# Antibody design against an OsmC-subfamily peroxiredoxin from Listeria fleischmannii

Target, whose residues carry no prefix: MHLKKVGEKIELQHETGNWPLIKEEGFSPVQITVAAVAACSAYVYAKLLDKKRIPYEDLDVDVSYEQDLEQAVHVIKKIDVNFQVKVAKEYQEKAEKAVHLVKNGCPVARSMHPDIQITEHVTFL

Starting Fv, with heavy (H:) and light (L:) chains each numbered sequentially: VH: EVQLVQSGAEVKKPGSSVKVSCKASGYTFTDSIMHWVRQAPGQGLEWIGEIEVEDDETKYNQKFKDRATLTVDKSTSTAYMELSSLRSEDTAVYYCARLDLLGEVQKFDVWGQGTLVTVSS VL: DIQMTQSPSSVSASVGDRVTITCKASQSIRNFLAWYQQKPGKSPKLLIYKVGNLQSGVPSRFSDSGSGTDFTLTISSLQPEDFATYFCQQLFSDPLTFGGGTKVEIK

Modelled complex:
């Protein structure tokens, strides 16, 4: 994996196109970190639904975050991951219950500083 | 190392019940689903049901729903399958197999050694 | 219930032969399929899961392909230890179901 300074931006290099890790053209380093947590959490959730054989469609993820503005370095303070998924009513209770297992199975979330509050929720479509 | 060790062979009379145990070791028992599968002599494999260890949630193959009972004892890391109202066609080897809820992939890579249950007069 | 139809029910083969076993689901199971090897008196041994994923310790002469309803297990060059019964399984829908098995025997 290689990153290169290209002009005033750092790009993550990839065969299908480089990723400008700058807010104006793509996602900042903070945003990519938050997105990595959200994506990892979504993969874990989808696998849990599959393992429990809960049929689902249209898995989308909204993620929000807060930085601690009271420190000189504005570290990530909170990440909130909201799964949006279509699940038949008869399975919704079990699908919501599965959300609580996500944090235990997500290596990216588990690798974050323990002071970062990471929460997971589901909204049924 | 992950292991599932089952109770020994049993000989039962028609109309009675059997309870097969499956003791787990080498992993976090509560992070799993225990499945039960049987195989009659010379036959294929048949899924009986499953139990999610943490919350005792069960699913049964409809064929067994009225006769099979799956339970767990978290304190001994042991799963149990009880089959009631036994008939001669219930003669089979009964297997437990675990599914890891936190693992990367949906697979049954760990099976118990099997328990022969013989139902005869 | 999703029915898994496996063919052939048996095959007579020699060491070095290419063996192909098919498994057909009565409705789509996407790629939620596993293959097992079973020898007499033993529990099933997982070979391949989620189509294309070879279980650790399984020789590379075992491969599979397919998606949806039609799946194939291939043993590229049969070895003496490969004489066994093979089963497919769907892990997509309740109840979990298995193919009827294919016995691979020495010719």
């Amino acid at each position: 994996m290689h990153l290169k300074k290209v002009g005033e931006k750092i790009e993550l290099q990839h065969e299908t196109g480089n990723w400008p890790l700058i807010k104006e053209e793509g996602f900042s380093p903070v945003q990519i970190t938050v997105a990595a947590v959200a994506a990892c959490s979504a993969y874990v959730y989808a696998k849990l639904l599959d393992k429990k054989r809960i049929p689902y469609e249209d898995l989308d993820v909204d993620v929000s975050y807060e930085q601690d503005l009271e420190q000189a370095v504005h570290v990530i303070k909170k990440i909130d991951v909201n799964f949006q998924v279509k699940v038949a009513k008869e399975y919704q209770e079990k699908a919501e219950k599965a959300v609580h297992l996500v944090k235990n199975g997500c290596p990216v979330a588990r690798s974050m500083h323990p002071d970062i509050q990471i929460t997971e929720h589901v909204t049924f479509l | 190392e992950v292991q599932l060790v089952q109770s020994g062979a049993e000989v039962k009379k028609p109309g009675s019940s059997v309870k097969v145990s499956c003791k787990a070791s080498g992993y976090t028992f509560t992070d799993s689903i225990m499945h039960w599968v049987r195989q009659a002599p010379g036959q294929g494999l048949e899924w009986i049901g499953e139990i999610e260890v943490e919350d005792d949630e069960t699913k049964y193959n409809q064929k067994f729903k009225d006769r099979a009972t799956l339970t767990v004892d978290k304190s001994t890391s042991t799963a149990y399958m009880e089959l009631s109202s036994l008939r001669s066609e219930d003669t089979a080897v009964y297997y437990c197999a675990r599914l890891d809820l936190l693992g990367e992939v949906q697979k049954f890579d760990v099976w118990g050694q099997g328990t022969l249950v013989t139902v005869s007069s | 219930d999703i029915q898994m139809t496996q063919s052939p029910s048996s095959v007579s083969a020699s060491v070095g032969d290419r063996v192909t076993i098919t498994c057909k689901a009565s409705q789509s199971i996407r790629n939620f399929l596993a293959w097992y090897q079973q020898k007499p008196g033993k529990s099933p041994k997982l070979l391949i899961y989620k189509v294309g994923n070879l279980q650790s310790g399984v020789p590379s002469r075992f491969s599979d392909s397919g998606s949806g309803t039609d799946f194939t297990l291939t043993i590229s060059s049969l070895q003496p230890e490969d004489f066994a019964t093979y089963f497919c399984q769907q892990l997509f829908s309740d109840p979990l179901t298995f193919g009827g098995g294919t016995k691979v025997e020495i010719k």

Every structure and verdict here reflects a model's view of the interface, not a laboratory measurement.

## H:D56→G and L:D94→T

H:D56 in CDR-H2 has no lasting target contact, while L:D94 in CDR-L3 forms a salt bridge with R53. Do glycine and threonine make a better or worse binder?

Prediction: A far worse binder. The candidate cannot be placed reliably on the target. Lost charge or a looser CDR-H2 may contribute, and the starting design remains the incumbent.

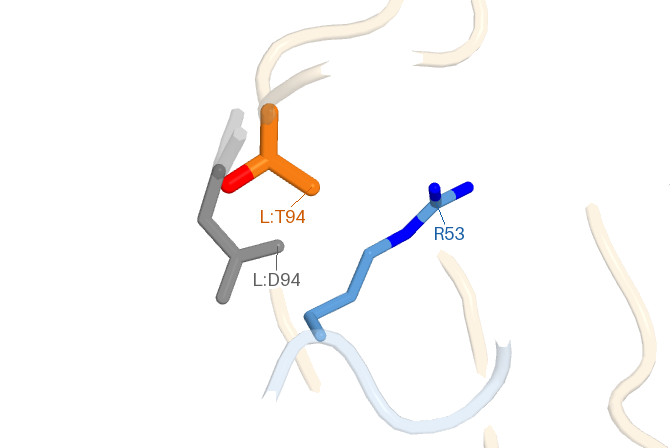
L:D94→T beside R53, with the old side chain gray, the new orange and the target blue. Each close-up shows one of several predicted models, with close polar atoms joined by dashes; some don't hold up in repeat predictions, and the text doesn't count them.

## H:L101→V and L:F32→H

H:L101 in CDR-H3 nestles against helix residues L48, K51 and K52, its backbone hydrogen-bonding to K51. L:F32 in CDR-L1 rests against D50. Do valine and histidine improve or spoil binding?

Prediction: They spoil it badly. No dependable arrangement emerges. Shorter valine may underfill the leucine's place, though histidine could also be responsible.

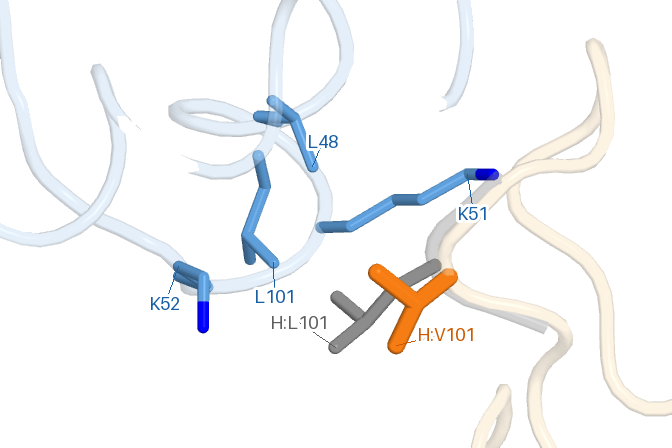
H:L101→V with target residues L48, K51, K52 and L101.

## H:E50→R and H:L101→W

H:E50 in CDR-H2 pairs with R53, and H:L101 covers L48, K51 and K52. Would you expect arginine and tryptophan to improve, impair or maintain binding?

Prediction: They likely impair it greatly. The binding geometry is unresolved. Arginine plausibly repels R53, and tryptophan may crowd the helix.

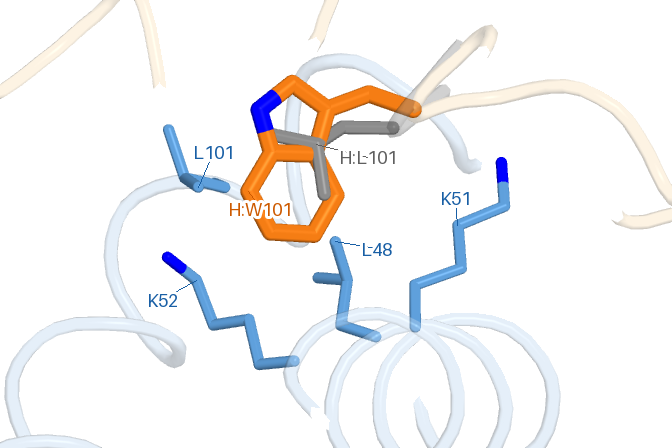
H:L101→W with target residues L48, K51, K52 and L101.

## H:L101→H and L:D94→S

These changes replace the leucine against L48, K51 and K52 and the aspartate paired with R53. Is this a gain-of-binding candidate?

Prediction: No, it loses heavily. Its contacts are too uncertain to read. Polar histidine may suit the leucine's greasy surroundings poorly, but its effect cannot be separated from serine's.

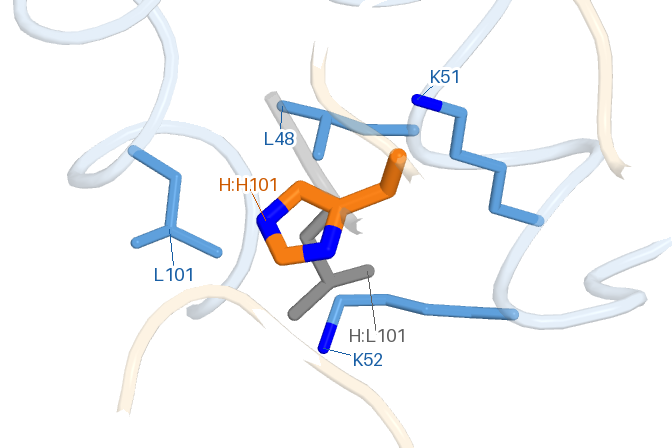
H:L101→H laid onto the incumbent's pose, with target residues L48, K51, K52 and L101.

## H:E57→D and L:S93→G

H:E57 in CDR-H2 only grazes K94 and K97, as L:S93 in CDR-L3 does R53. Say we shorten both: gain, loss or no real difference?

Prediction: Gain, and both changes carry forward. H:D57 forms a salt bridge with K94, while L:G93 stays marginal to R53. The shorter acid probably positions its charge better, although glycine may also help.

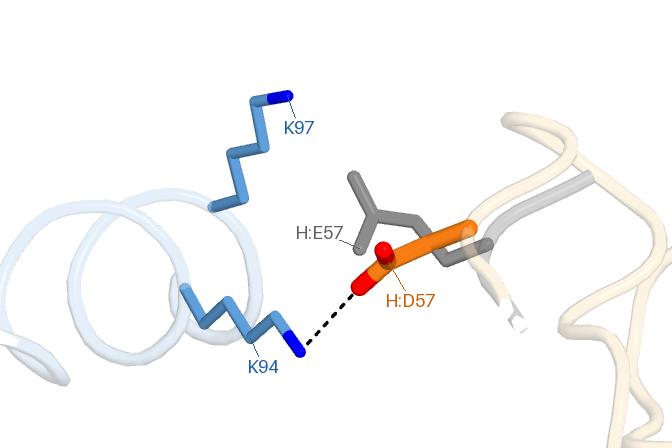
H:E57→D with K94 and K97.

## L:F92→E and L:D94→W

In CDR-L3, L:F92 brushes R53 and L:D94 pairs with it. Would you class this candidate as affinity-enhancing, affinity-reducing or neutral?

Prediction: Strongly affinity-reducing. No trustworthy placement is found. Tryptophan may be too bulky beside R53, or the loop may need its phenylalanine for support.

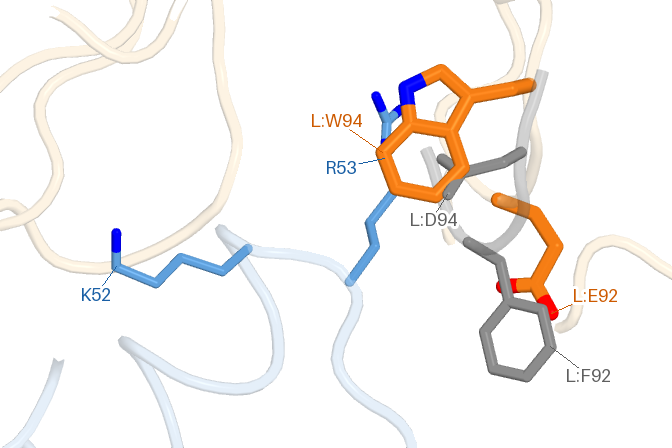
L:D94→W and L:F92→E with K52 and R53.

## H:Q106→E and L:L91→G

H:Q106 in CDR-H3 lies against K51, and L:L91 in CDR-L3 skims R53. Do glutamate and glycine leave us with a better or worse binder?

Prediction: A better binder, and the new incumbent. H:E106 lies against both K47 and K51, though near the like-charged D50, and L:G91 still skims R53. Elsewhere, H:L102 reaches G105 and L:K50 gains a salt bridge with D50. Attraction to the lysines and a small resettling of the loops may outweigh the repulsion.

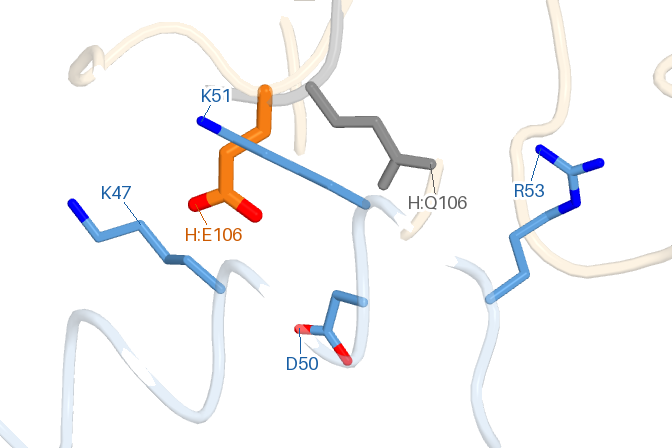
H:Q106→E with K47, D50, K51 and R53.

## H:L99→W and H:E106→D

Both CDR-H3 residues lean on K51, and H:E106 also meets K47. Does enlarging one and shortening the other improve or spoil binding?

Prediction: It spoils it severely. H:W99 keeps contact with K51, but H:D106 scarcely reaches D50 or K51. The L:K50 bridge to D50 disappears, and H:L102 leaves target L101. Extra bulk, shorter reach or both may displace the loop.

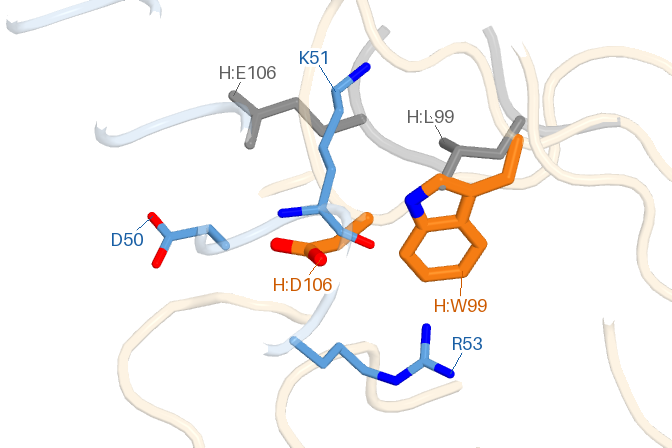
H:E106→D and H:L99→W with D50, K51 and R53, the incumbent laid onto the candidate's pose.

## H:K107→G and L:Q55→A

Neither H:K107 in CDR-H3 nor L:Q55 in CDR-L2 consistently touches the target. Will trimming them improve, impair or maintain binding?

Prediction: It likely improves binding, and both changes are kept. Neither new residue engages the target, so contacts do not explain this. Removing a positive charge facing a lysine-rich partner is one possibility.

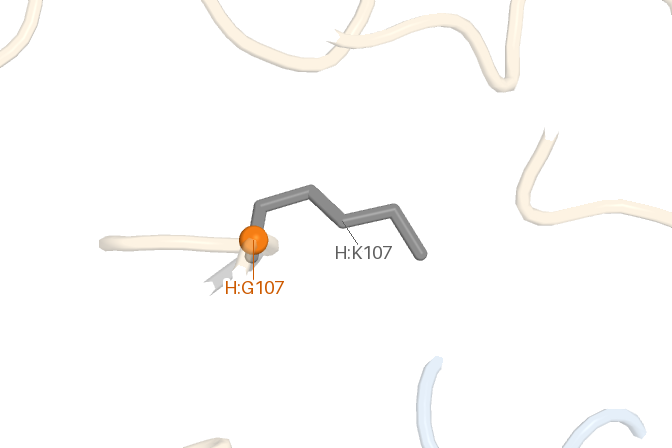
H:K107→G, with no target residue near enough to draw.

## H:I33→L and H:E52→V

H:I33 in CDR-H1 lightly touches K51, while H:E52 in CDR-H2 bridges K52 and K94. Should we expect a gain in binding?

Prediction: No, a large loss. H:L33 remains peripheral, and H:V52 merely brushes K52. H:D57 settles against K94, and H:K59 no longer sits near that like charge, but these apparently cannot repay the missing salt bridges.

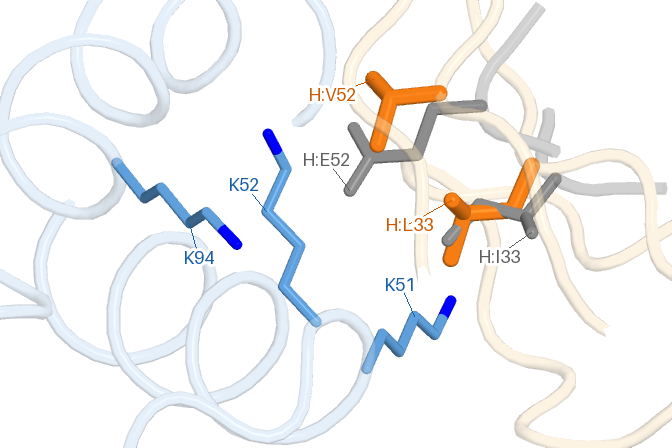
H:E52→V and H:I33→L with K51, K52 and K94.

## H:L101→Y and H:E104→K

In CDR-H3, H:L101 covers L48, K51 and K52, and H:E104 pairs with K47. Suppose we install tyrosine and lysine: gain, loss or little difference?

Prediction: A large loss. Tyrosine trades packing against K51 for target L101, keeps the backbone hydrogen bond and adds a hydrogen bond to K52. H:K104 hardly meets K47, making charge reversal the likelier cause.

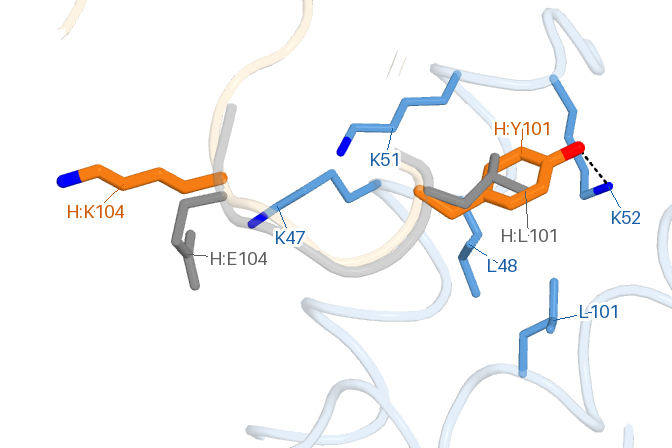
H:L101→Y and H:E104→K with target residues K47, L48, K51, K52 and L101.

## H:L101→F and L:D94→G

A ring replaces the leucine on L48, K51 and K52, and glycine replaces an acid paired with R53. Is that affinity-enhancing, affinity-reducing or neutral?

Prediction: Affinity-reducing. H:F101 retains the packing and adds target L101, but loses the backbone hydrogen bond to K51. L:G94 cannot bridge to R53, and H:L102 leaves G105. The ring may shift CDR-H3, though neither change is tested alone.

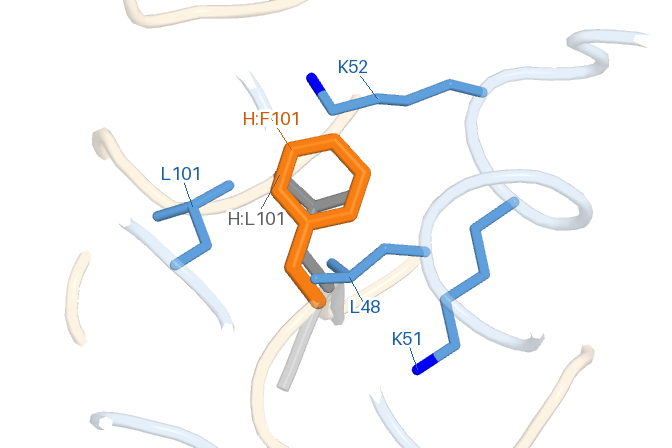
H:L101→F with target residues L48, K51, K52 and L101.

## H:D57→G and H:E104→D

H:D57 forms a salt bridge with K94, as H:E104 does with K47. Does removing one acid and shortening the other give a better or worse binder?

Prediction: Neither; it is comparable, and the incumbent stays. H:D104 preserves its bridge, while H:G57 loses contact. Perhaps H:E52 is partner enough for K94.

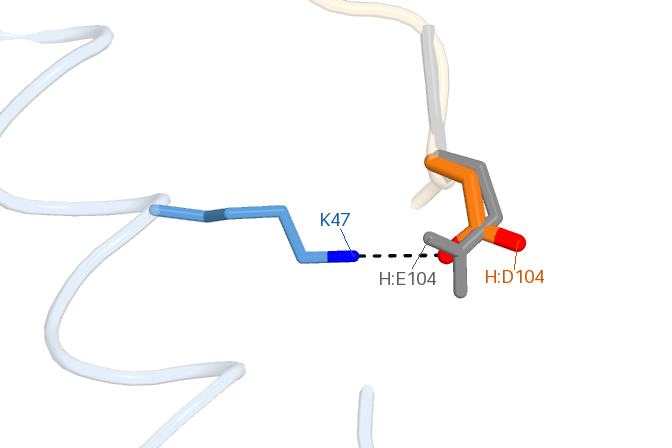
H:E104→D with K47.

## H:L102→I and H:G103→A

In CDR-H3, H:L102 rests on target L101, N104 and G105, and the H:G103 backbone hydrogen-bonds to K51. Do isoleucine and alanine improve or spoil binding?

Prediction: Seemingly neither, so they are not kept. H:I102 gives up only G105, H:A103 retains the hydrogen bond, and H:L101 gains contact with target L101. These small shifts may cancel.

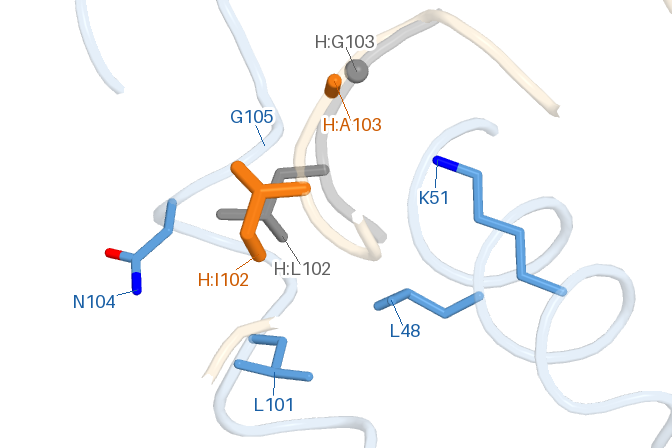
H:L102→I and H:G103→A with target residues L48, K51, L101, N104 and G105.

## H:L102→T and L:D94→N

H:L102 touches target L101, N104 and G105, and L:D94 pairs with R53. Will neutral, polar replacements improve, impair or maintain binding?

Prediction: They likely maintain it, and the incumbent stands. H:T102 loses G105 and L:N94 only grazes R53. New hydrogen bonds may compensate: H:D31 to N104, H:E54 to the target's H100, and the L:G93 backbone to R53.

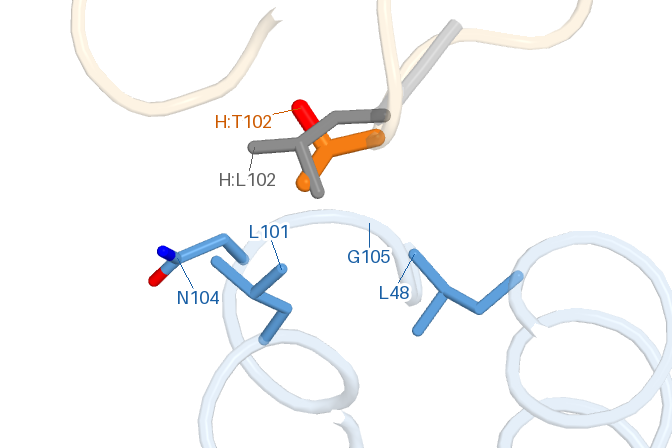
H:L102→T with target residues L48, L101, N104 and G105.

## What this target wants

The best design carries H:E57→D, H:Q106→E, H:K107→G, L:Q55→A, L:L91→G and L:S93→G. It is predicted to be far better than the start, with moderate confidence in its interface.

Final sequence: VH: EVQLVQSGAEVKKPGSSVKVSCKASGYTFTDSIMHWVRQAPGQGLEWIGEIEVEDDDTKYNQKFKDRATLTVDKSTSTAYMELSSLRSEDTAVYYCARLDLLGEVEGFDVWGQGTLVTVSS VL: DIQMTQSPSSVSASVGDRVTITCKASQSIRNFLAWYQQKPGKSPKLLIYKVGNLASGVPSRFSDSGSGTDFTLTISSLQPEDFATYFCQQGFGDPLTFGGGTKVEIK

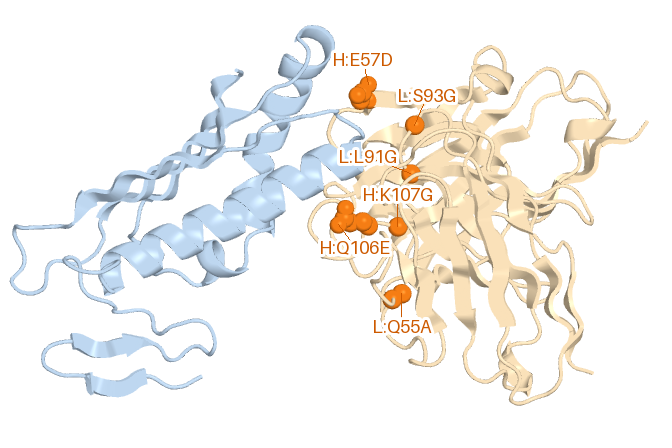
The final complex, target pale blue and binder pale orange, with changed side chains as orange spheres.

The predictions favor acids facing this basic surface: H:E50 and L:D94 at the loop residue R53, H:E52 between K52 and K94, H:D55 at K97, H:D57 at K94, and glutamate or aspartate at H:104 for K47. The target's acidic D50 takes the opposite charge, L:K50. Not every bridge appears essential, since candidates lacking the H:D57 or L:D94 bridge can stay comparable.

They also favor moderate-sized hydrophobic side chains along the helices, with leucines at H:99 and H:101 against the hydrocarbon stem of K51, which H:E106 flanks and the CDR-H3 backbone holds by hydrogen bonds. H:102 seems more tolerant, accepting isoleucine or threonine.

They argue against positive charges at H:50 or H:104, removing the acid at H:52, and aromatic bulk at H:99, H:101 or L:94. Because the changes come in pairs, each of these single-position lessons remains an inference.